# Nanobody mutations against a RelE/StbE family toxin

The target is a type II toxin-antitoxin system mRNA interferase toxin of the RelE/StbE family, from Pseudomonadota, or possibly one domain of it.

Target sequence: MQEIRYTSRFKLSAGTIWSFAKKIDKLLMDAVSLLAVDEALPRSYFDHELTGEWKDFRDCHLRPDLILIYRKPDDNRLELVRLGSHSEIGF

Starting nanobody (VHH), numbered sequentially: QVQLQESGGGLVQAGGSLRLSCAASGRTSSIQITGWFRKAPGKEREFVAAITYLVDRIYYADSVKGRFAFSRDNAKNTVYLQMNSLKPEDTAVYYCVATALVTSELDDPTKYQYWGQGTQVTVSS

This is the structural model for those sequences.
């Protein structure tokens, strides 16, 4: 199991979003549980690499407009960077 | 390498209250979930409440919602379970639990790596 780290921006976003729905908690926990052991996400998540200023980061869709941005700095770490809609993240 | 120590159990009349405490020591920085299970005679271990640090949210079993309040003191590495409006059905050994795993299966006791020794709560009618 990889060491999970959180950015301040991720924690702020998660707190704001989660006030409304326990289903979103489960979506995030299920995705992170797979990522933390390097298991493949379901194809419906559209997990993919980002480019440009987000080079070395990945984007997956917990819902059509709910995005988790994460990275794996090495084989032992999973960093959760941002959580939010396309507009909240600035895509 | 995480040790959990419960306290606060005892005997109380129905309708009464108790506050359980659980102090954690050791390598606590890796813990992702801290919570409470209970075991009554003749029953399987039952999820009571937990906090997940991924979303900073507290979850309760339906049987205790509105009566029990989970809280956390990060400075003391301690979690609490305030139990109000106690019923005879709440009689059990209460266990503090913790894990470094991220899981949505909070009610699965096999997901918890660390268990306290338990504290007896007895609710008389």
């Amino acid at each position: 199991m990889q060491e999970i780290r959180y950015t301040s921006r991720f924690k702020l976003s998660a707190g704001t979003i989660w006030s409304f729905a326990k289903k979103i908690d489960k979506l995030l926990m299920d995705a992170v549980s797979l990522l933390a052991v390097d298991e493949a996400l379901p194809r419906s998540y559209f997990d993919h690499e980002l480019t440009g200023e987000w080079k070395d980061f990945r984007d997956c869709h917990l819902r059509p407009d709910l995005i988790l941005i994460y990275r794996k700095p090495d084989d032992n770490r999973l960093e959760l960077v941002r959580l939010g809609s396309h507009s909240e993240i600035g895509f | 390498q995480v040790q959990l120590q419960e306290s606060g159990g005892g005997l109380v009349q129905a309708g009464g209250s108790l506050r359980l405490s659980c102090a954690a020591s050791g390598r606590t920085s890796s813990i992702q979930i801290t919570g409470w299970f209970r075991k009554a005679p003749g029953k399987e271990r039952e999820f009571v409440a937990a906090i997940t640090y991924l979303v900073d949210r507290i979850y309760y079993a339906d049987s205790v919602k509105g009566r029990f309040a989970f809280s956390r003191d990060n400075a003391k590495n301690t979690v609490y379970l305030q139990m109000n409006s106690l019923k005879p059905e709440d009689t059990a050994v209460y266990y503090c639990v913790a894990t470094a795993l991220v899981t949505s299966e909070l009610d699965d006791p096999t997901k918890y790596q660390y268990w306290g020794q338990g504290t007896q709560v007895t609710v008389s009618s």

All structures and outcomes below are computational predictions, and none has been checked by experiment.

## CDR contacts with target Tyr6, Trp18 and Asp25

In step 1, Val55Trp lowered predicted affinity sharply. Val55, in the nanobody's CDR2, had rested against target Trp18, whereas the mutant could not be placed reliably on the target. The large indole ring probably needed more room than this position offered.

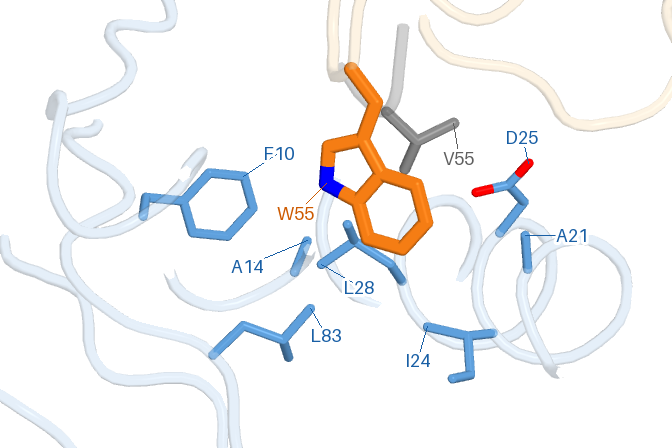
Val55Trp near target Phe10, Ala14 and Asp25, with the old side chain gray, the new one orange and target residues blue. Each close-up shows one of several predicted models, with close polar atoms joined by dashes; the discussion ignores those that don't recur across predictions.

With Gln32Phe in step 2, predicted affinity fell. The CDR1 glutamine had formed a hydrogen bond with target Tyr6, and no dependable complex emerged with phenylalanine. Either the lost polar group or the added bulk could have been responsible.

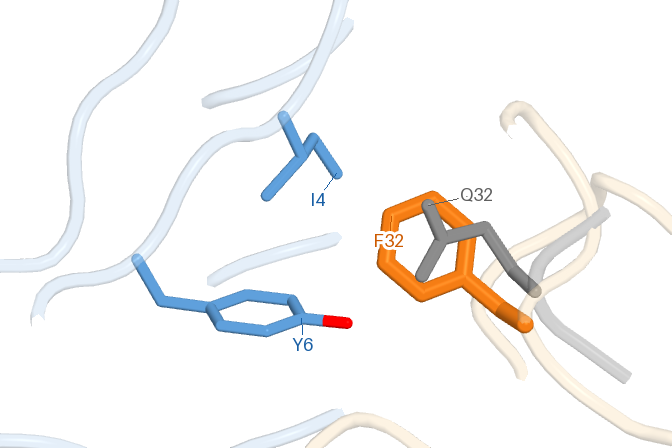
Gln32Phe beside target Ile4 and Tyr6.

Step 3, Arg57Glu + Tyr59His + Val102Ser, brought a large fall in predicted affinity. In CDR2, Arg57 had contacted target Trp18 and formed a salt bridge with target Asp25, which also hydrogen-bonded to the nanobody's Tyr59. Val102 in CDR3 had covered target Ile4, Met29, Val32 and Ser33. The mutant's placement was uncertain, plausibly because glutamate repelled Asp25 and serine offered little hydrophobic surface. The starting sequence remained the working design.

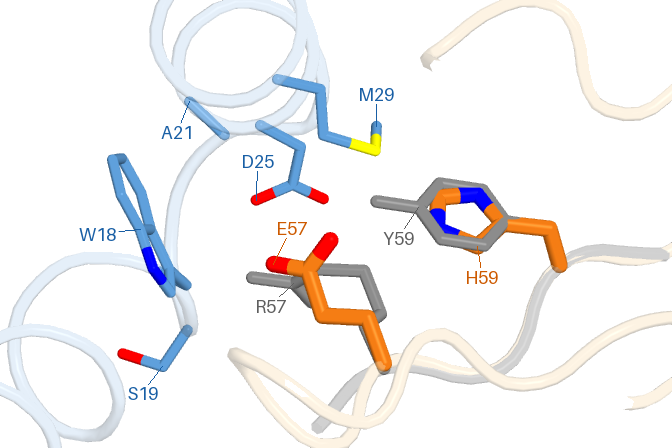
Arg57Glu + Tyr59His overlaid on the earlier pose, near target Trp18 and Asp25.

## The surface around target Met29

Thr52Tyr + Tyr53Asp + Ala100Tyr, in step 4, raised predicted affinity greatly and became the working design. The mutated positions kept their partners: residue 52 lay against target Met29, residue 53 made a backbone hydrogen bond with target Lys11, and residue 100 only grazed target Met1.

The contacts shifted elsewhere. The nanobody's Leu54 exchanged target Leu28 and Val32 for Leu80, Val55 gained target Ala14 and Met29, and Gln32 lost its hydrogen bond to target Tyr6. An aromatic ring suits methionine, and aspartate suits the neighborhood of a lysine, so CDR2 may have settled into a better fit. No single mutation could be credited.

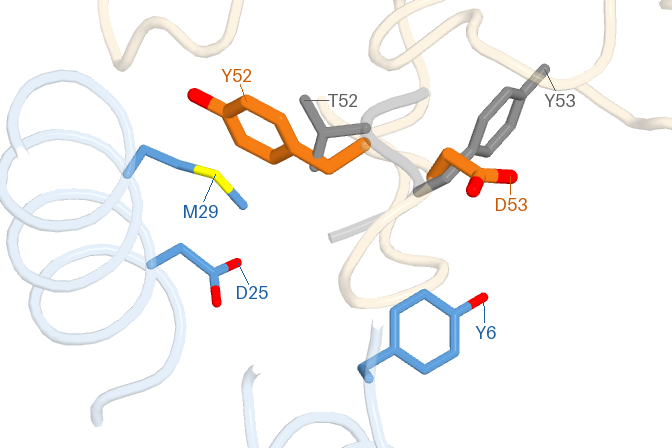
Thr52Tyr + Tyr53Asp with target Tyr6, Asp25 and Met29.

In step 5, Tyr52Asp + Val55Pro + Tyr59Gly caused predicted affinity to fall steeply. Tyr52 and Val55 had both touched target Met29, while Tyr59 had lain along target Lys22 and hydrogen-bonded to Asp25. The new binding mode was unresolved. Removing both rings, placing a charge beside methionine and constraining the loop with proline could each have hurt.

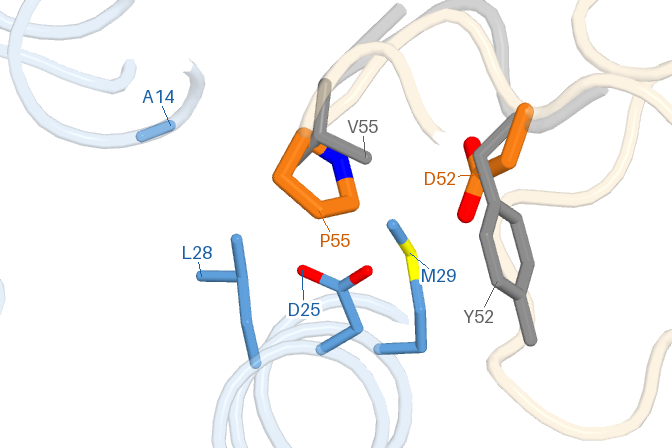
Tyr52Asp + Val55Pro superimposed on the earlier pose, near target Ala14, Asp25 and Met29.

Step 6 combined Tyr52His + Leu101Asp + Ser104Ala, and predicted affinity fell a long way. The modelled complex became unreliable. Histidine offered target Met29 a smaller, more polar ring, and alanine lacked the hydroxyl of Ser104, a CDR3 residue that had hydrogen-bonded to target Asp30. Leu101 had only brushed target Met1, so its contacts explained little.

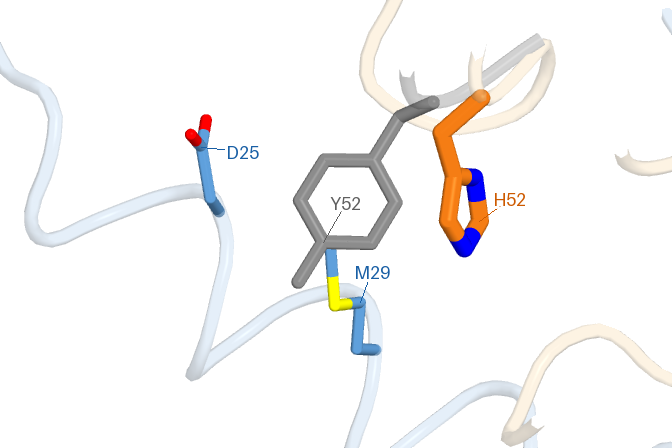
Tyr52His next to target Asp25 and Met29.

After Tyr52Phe + Leu54Val + Val102Leu in step 7, predicted affinity was much lower. Leu54 had nestled among target Tyr6, Phe10, Met29 and Leu80, with Val102 on the adjoining patch around target Ile4 and Val32. Although all the replacements were hydrophobic and Phe52 retained a ring, no convincing arrangement was found. This surface therefore seemed sensitive to side-chain length and branching.

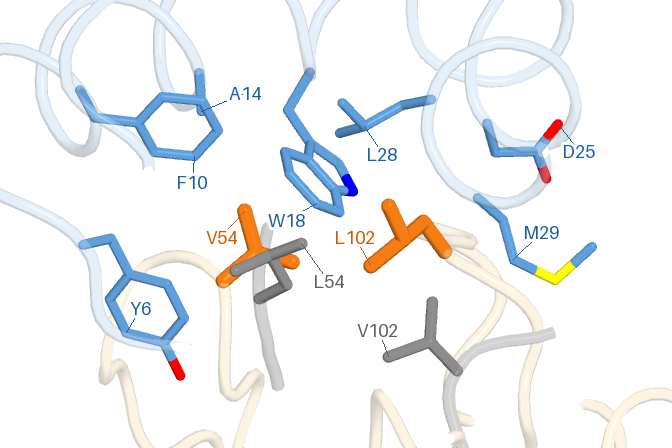
Leu54Val + Val102Leu among target Tyr6, Phe10, Leu28 and Met29.

For step 8, Val55Glu + Asp56Glu + Ser104Tyr, the fall in predicted affinity was large, and the nanobody's position was left in doubt. Glu55 introduced a charge where valine had met nonpolar target Ala14 and Met29. Glu56 lengthened the salt-bridge partner of target Lys11, and Tyr104 may have crowded the space serine had occupied beside target Lys26 and Asp30.

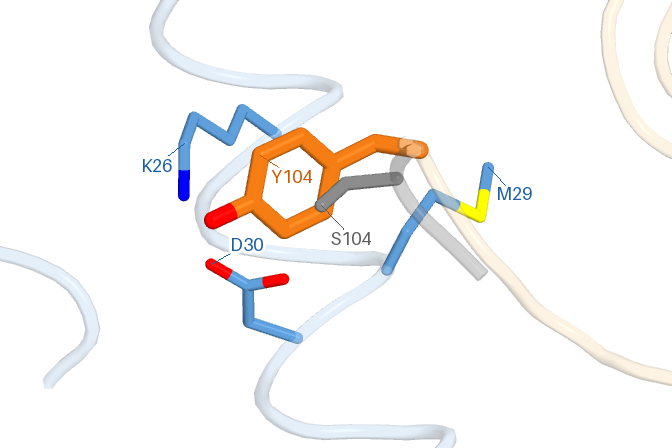
Ser104Tyr laid onto the earlier pose, beside target Lys26, Met29 and Asp30.

## The target's N-terminal region and polar rim

Step 9 introduced Arg27Asn + Thr34Leu + Leu101Arg; predicted affinity rose, and this became the working design. Arg101 lay against target Met1 more fully than leucine had, perhaps through its longer reach. CDR1 positions 27 and 34 made no persistent target contact before or after, so any contribution was presumably indirect. The nanobody's Gln32 gained contact with target Ile4, while Val102 lost target Ser33 and framework Lys76 approached the like-charged target Lys11. These mixed changes did not single out a cause.

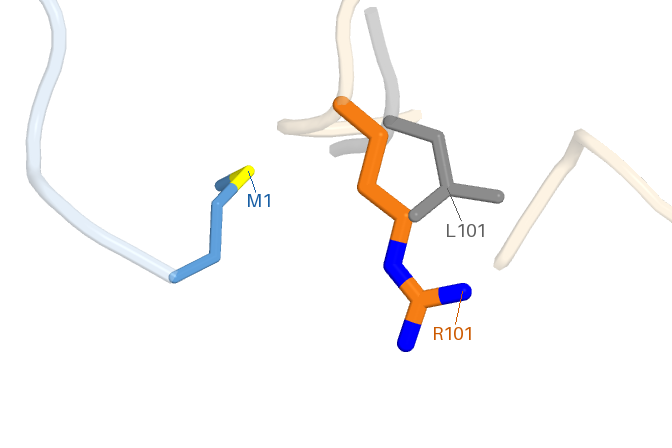
Leu101Arg beside target Met1.

Asp53Glu + Arg57Leu + Ser104Asp, in step 10, sent predicted affinity sharply down, with no well-defined complex. In the working design, Asp53 had hydrogen-bonded to target Tyr6 as well as Lys11, a geometry the longer glutamate may have disturbed. Leucine could reproduce neither the salt bridge from Arg57 to target Asp25 nor its hydrogen bonds to the target backbone at Ala14 and Thr16. Asp104 also risked repelling target Asp30.

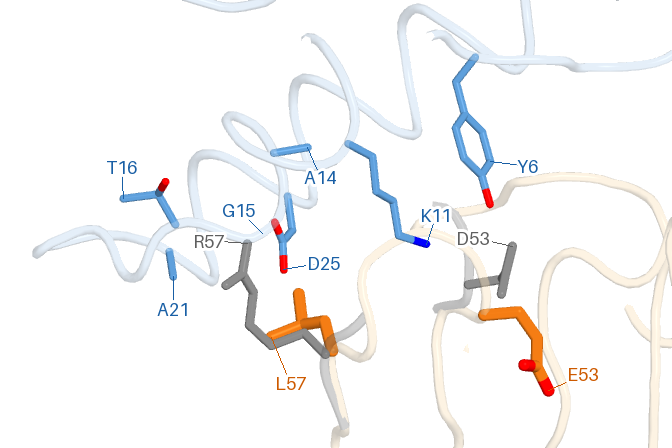
Asp53Glu + Arg57Leu overlaid on the earlier pose, near target Tyr6, Lys11, Ala14 and Asp25.

In step 11, Ser30Phe + Arg57Lys + Thr103Ile produced a steep fall in predicted affinity. The nanobody's Ser30 and Thr103 had only skimmed target Glu3 and Met29, respectively. Lysine preserved the charge at position 57 but lacked arginine's branched guanidinium group, which can engage an acid and backbone carbonyls together. That difference, or bulk at the other sites, might explain why the mutant had no reliable placement.

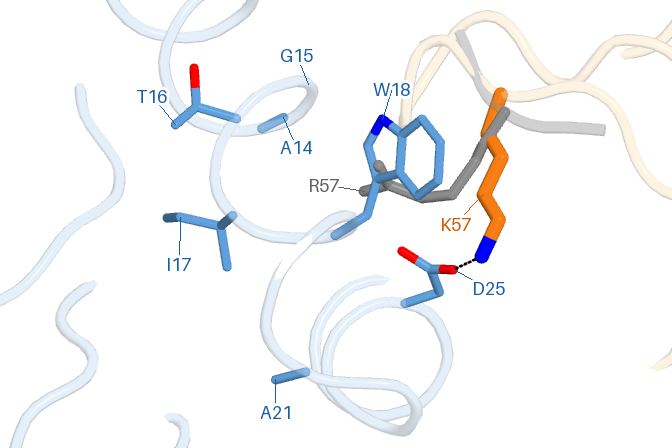
Arg57Lys with target Ala14, Thr16, Ala21 and Asp25.

Step 12 tested Gln32Leu + Asp56Glu + Tyr59Val, and predicted affinity fell heavily. Gln32 had leaned against target Ile4, and Asp56 had made only marginal contact with target Lys11. The mutant's contacts could not be established, but the clearest chemical loss was at position 59. Valine had neither the hydroxyl for target Asp25 nor the ring to lie along target Lys22.

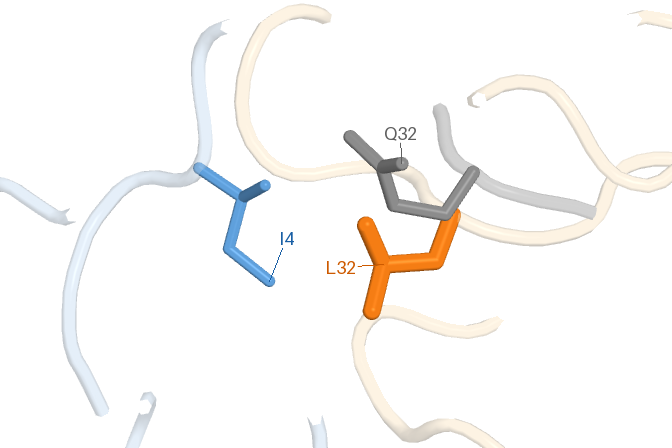
Gln32Leu beside target Ile4.

## The hydrophobic patch and its flanks

With Tyr52Pro + Leu54Ala + Ser104Arg in step 13, predicted affinity dropped far below that of the working design, and the docking was uncertain. Alanine probably left a void where Leu54 had met target Tyr6, Phe10, Leu28, Met29 and Leu80. Proline removed the aromatic contact with target Met29. Arg104 could in principle pair with target Asp30, but it also brought bulk and positive charge near target Lys26.

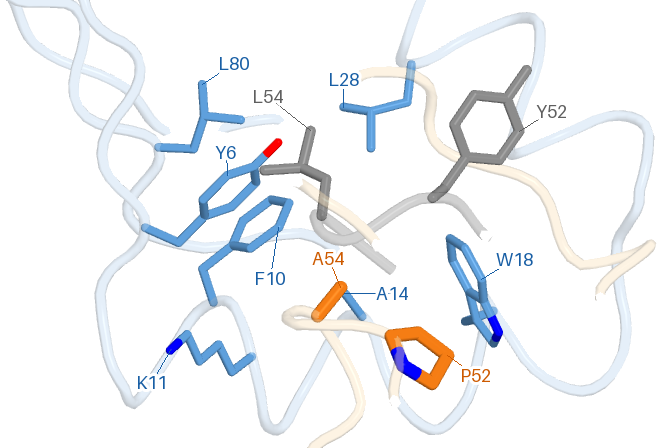
Tyr52Pro + Leu54Ala near target Tyr6, Phe10, Leu28 and Leu80.

Step 14, Leu54Phe + Val55Phe + Tyr59Lys, led to a large fall in predicted affinity and an ill-defined binding mode. Adjacent phenyl rings may have overfilled the space held by Leu54 and by Val55, which had touched target Ala14, Asp25 and Met29. Lys59 offered a complementary charge to target Asp25, yet replaced the ring beside target Lys22 with a like charge.

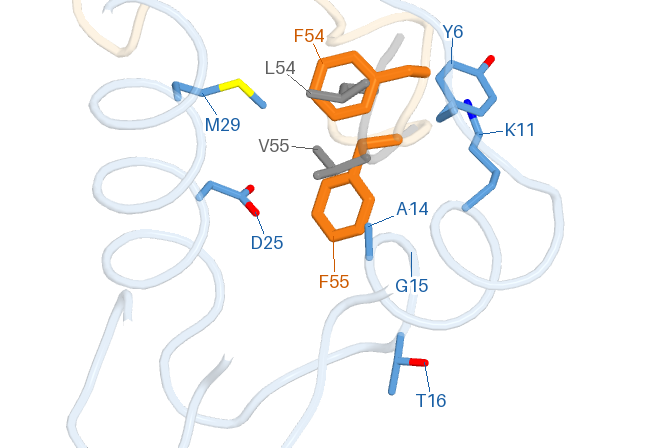
Leu54Phe + Val55Phe superimposed on the earlier pose, near target Tyr6, Ala14 and Met29.

In step 15, Ser29Gln + Ser30Phe + Ser104Asp reduced predicted affinity greatly, leaving no trustworthy complex. The CDR1 serines had been at the fringe of the interface, near target Arg5 and Glu3. As in step 10, aspartate replaced a hydrogen-bond partner of target Asp30, making repulsion a plausible but unisolated cause.

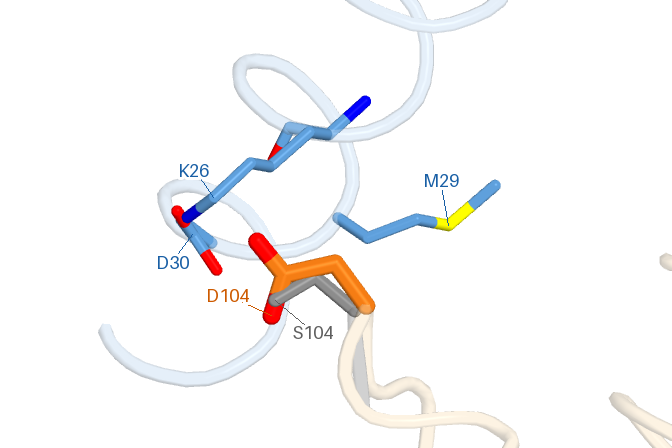
Ser104Asp laid onto the earlier pose, beside target Lys26, Met29 and Asp30.

Val55Thr, in step 16, raised predicted affinity and was carried into the working design. Threonine kept valine's contact with target Ala14 but lost those with Asp25 and Met29, so added contacts did not explain the gain. It preserved the small, β-branched shape while swapping a methyl for a hydroxyl, which may have suited a partly polar environment.

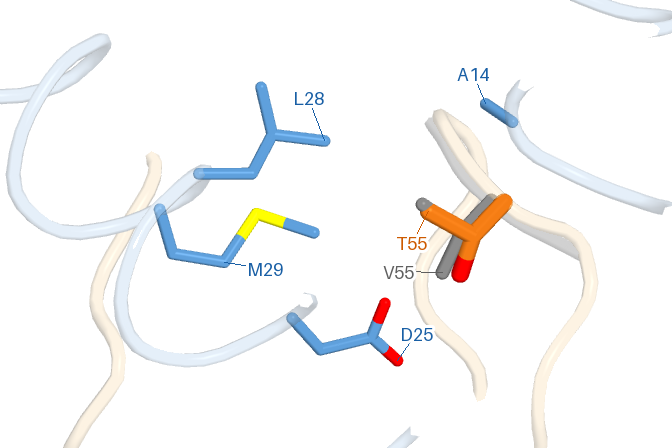
Val55Thr with target Ala14, Asp25, Leu28 and Met29.

Step 17 brought together Ser30Arg + Asp53Gly + Thr55Gly, and predicted affinity fell sharply. Ser30 had by then formed a hydrogen bond with target Glu3. Arginine might have paired with that acid, but the mutant could not be positioned with any certainty. The glycines removed the side chains that had met target Tyr6 and Ala14, and probably made CDR2 more flexible.

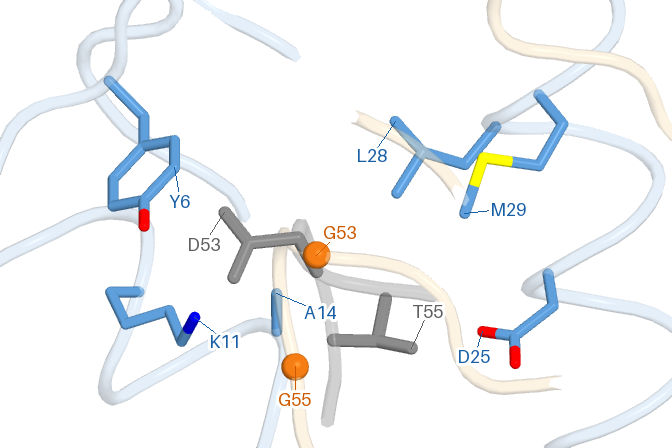
Asp53Gly + Thr55Gly overlaid on the earlier pose, near target Tyr6, Lys11 and Ala14.

## The interface as a whole

The best design was that of step 16, carrying Arg27Asn + Thr34Leu + Thr52Tyr + Tyr53Asp + Val55Thr + Ala100Tyr + Leu101Arg. Its predicted affinity was far above that of the starting nanobody, and its interface was modelled with confidence.

Final sequence: QVQLQESGGGLVQAGGSLRLSCAASGNTSSIQILGWFRKAPGKEREFVAAIYDLTDRIYYADSVKGRFAFSRDNAKNTVYLQMNSLKPEDTAVYYCVATYRVTSELDDPTKYQYWGQGTQVTVSS

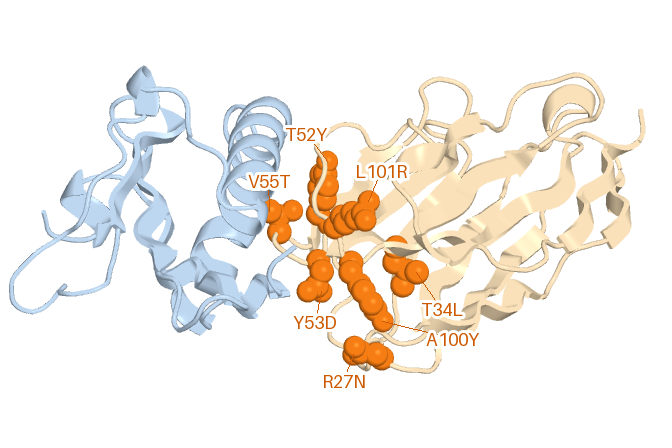
The final complex, with the target pale blue, the nanobody pale orange and side chains that differ from the start as orange spheres.

The predictions favored a closely fitted hydrophobic center, supplied mainly by CDR2 with support from CDR3. Leu54 filled the patch of target Tyr6, Phe10, Met29 and Leu80, Val102 covered target Ile4, Met29 and Val32, and Tyr52 rested on target Met29. Position 55, beside target Ala14, did best with a small, β-branched side chain, preferably threonine.

Around this center, the models favored specific polar partners: Arg57 and Tyr59 for target Asp25, Asp53 and Asp56 for target Tyr6 and Lys11, and serines at 30 and 104 for target Glu3 and Asp30. Arg57 also bonded to the target backbone at Ala14 and Ile17.

The predictions argued most directly against tryptophan at 55 and phenylalanine at 32. They also disfavored resizing Leu54 or Val102, introducing glycine or proline into CDR2, and placing acids opposite target Asp25 or Asp30, although those changes were only examined in combinations.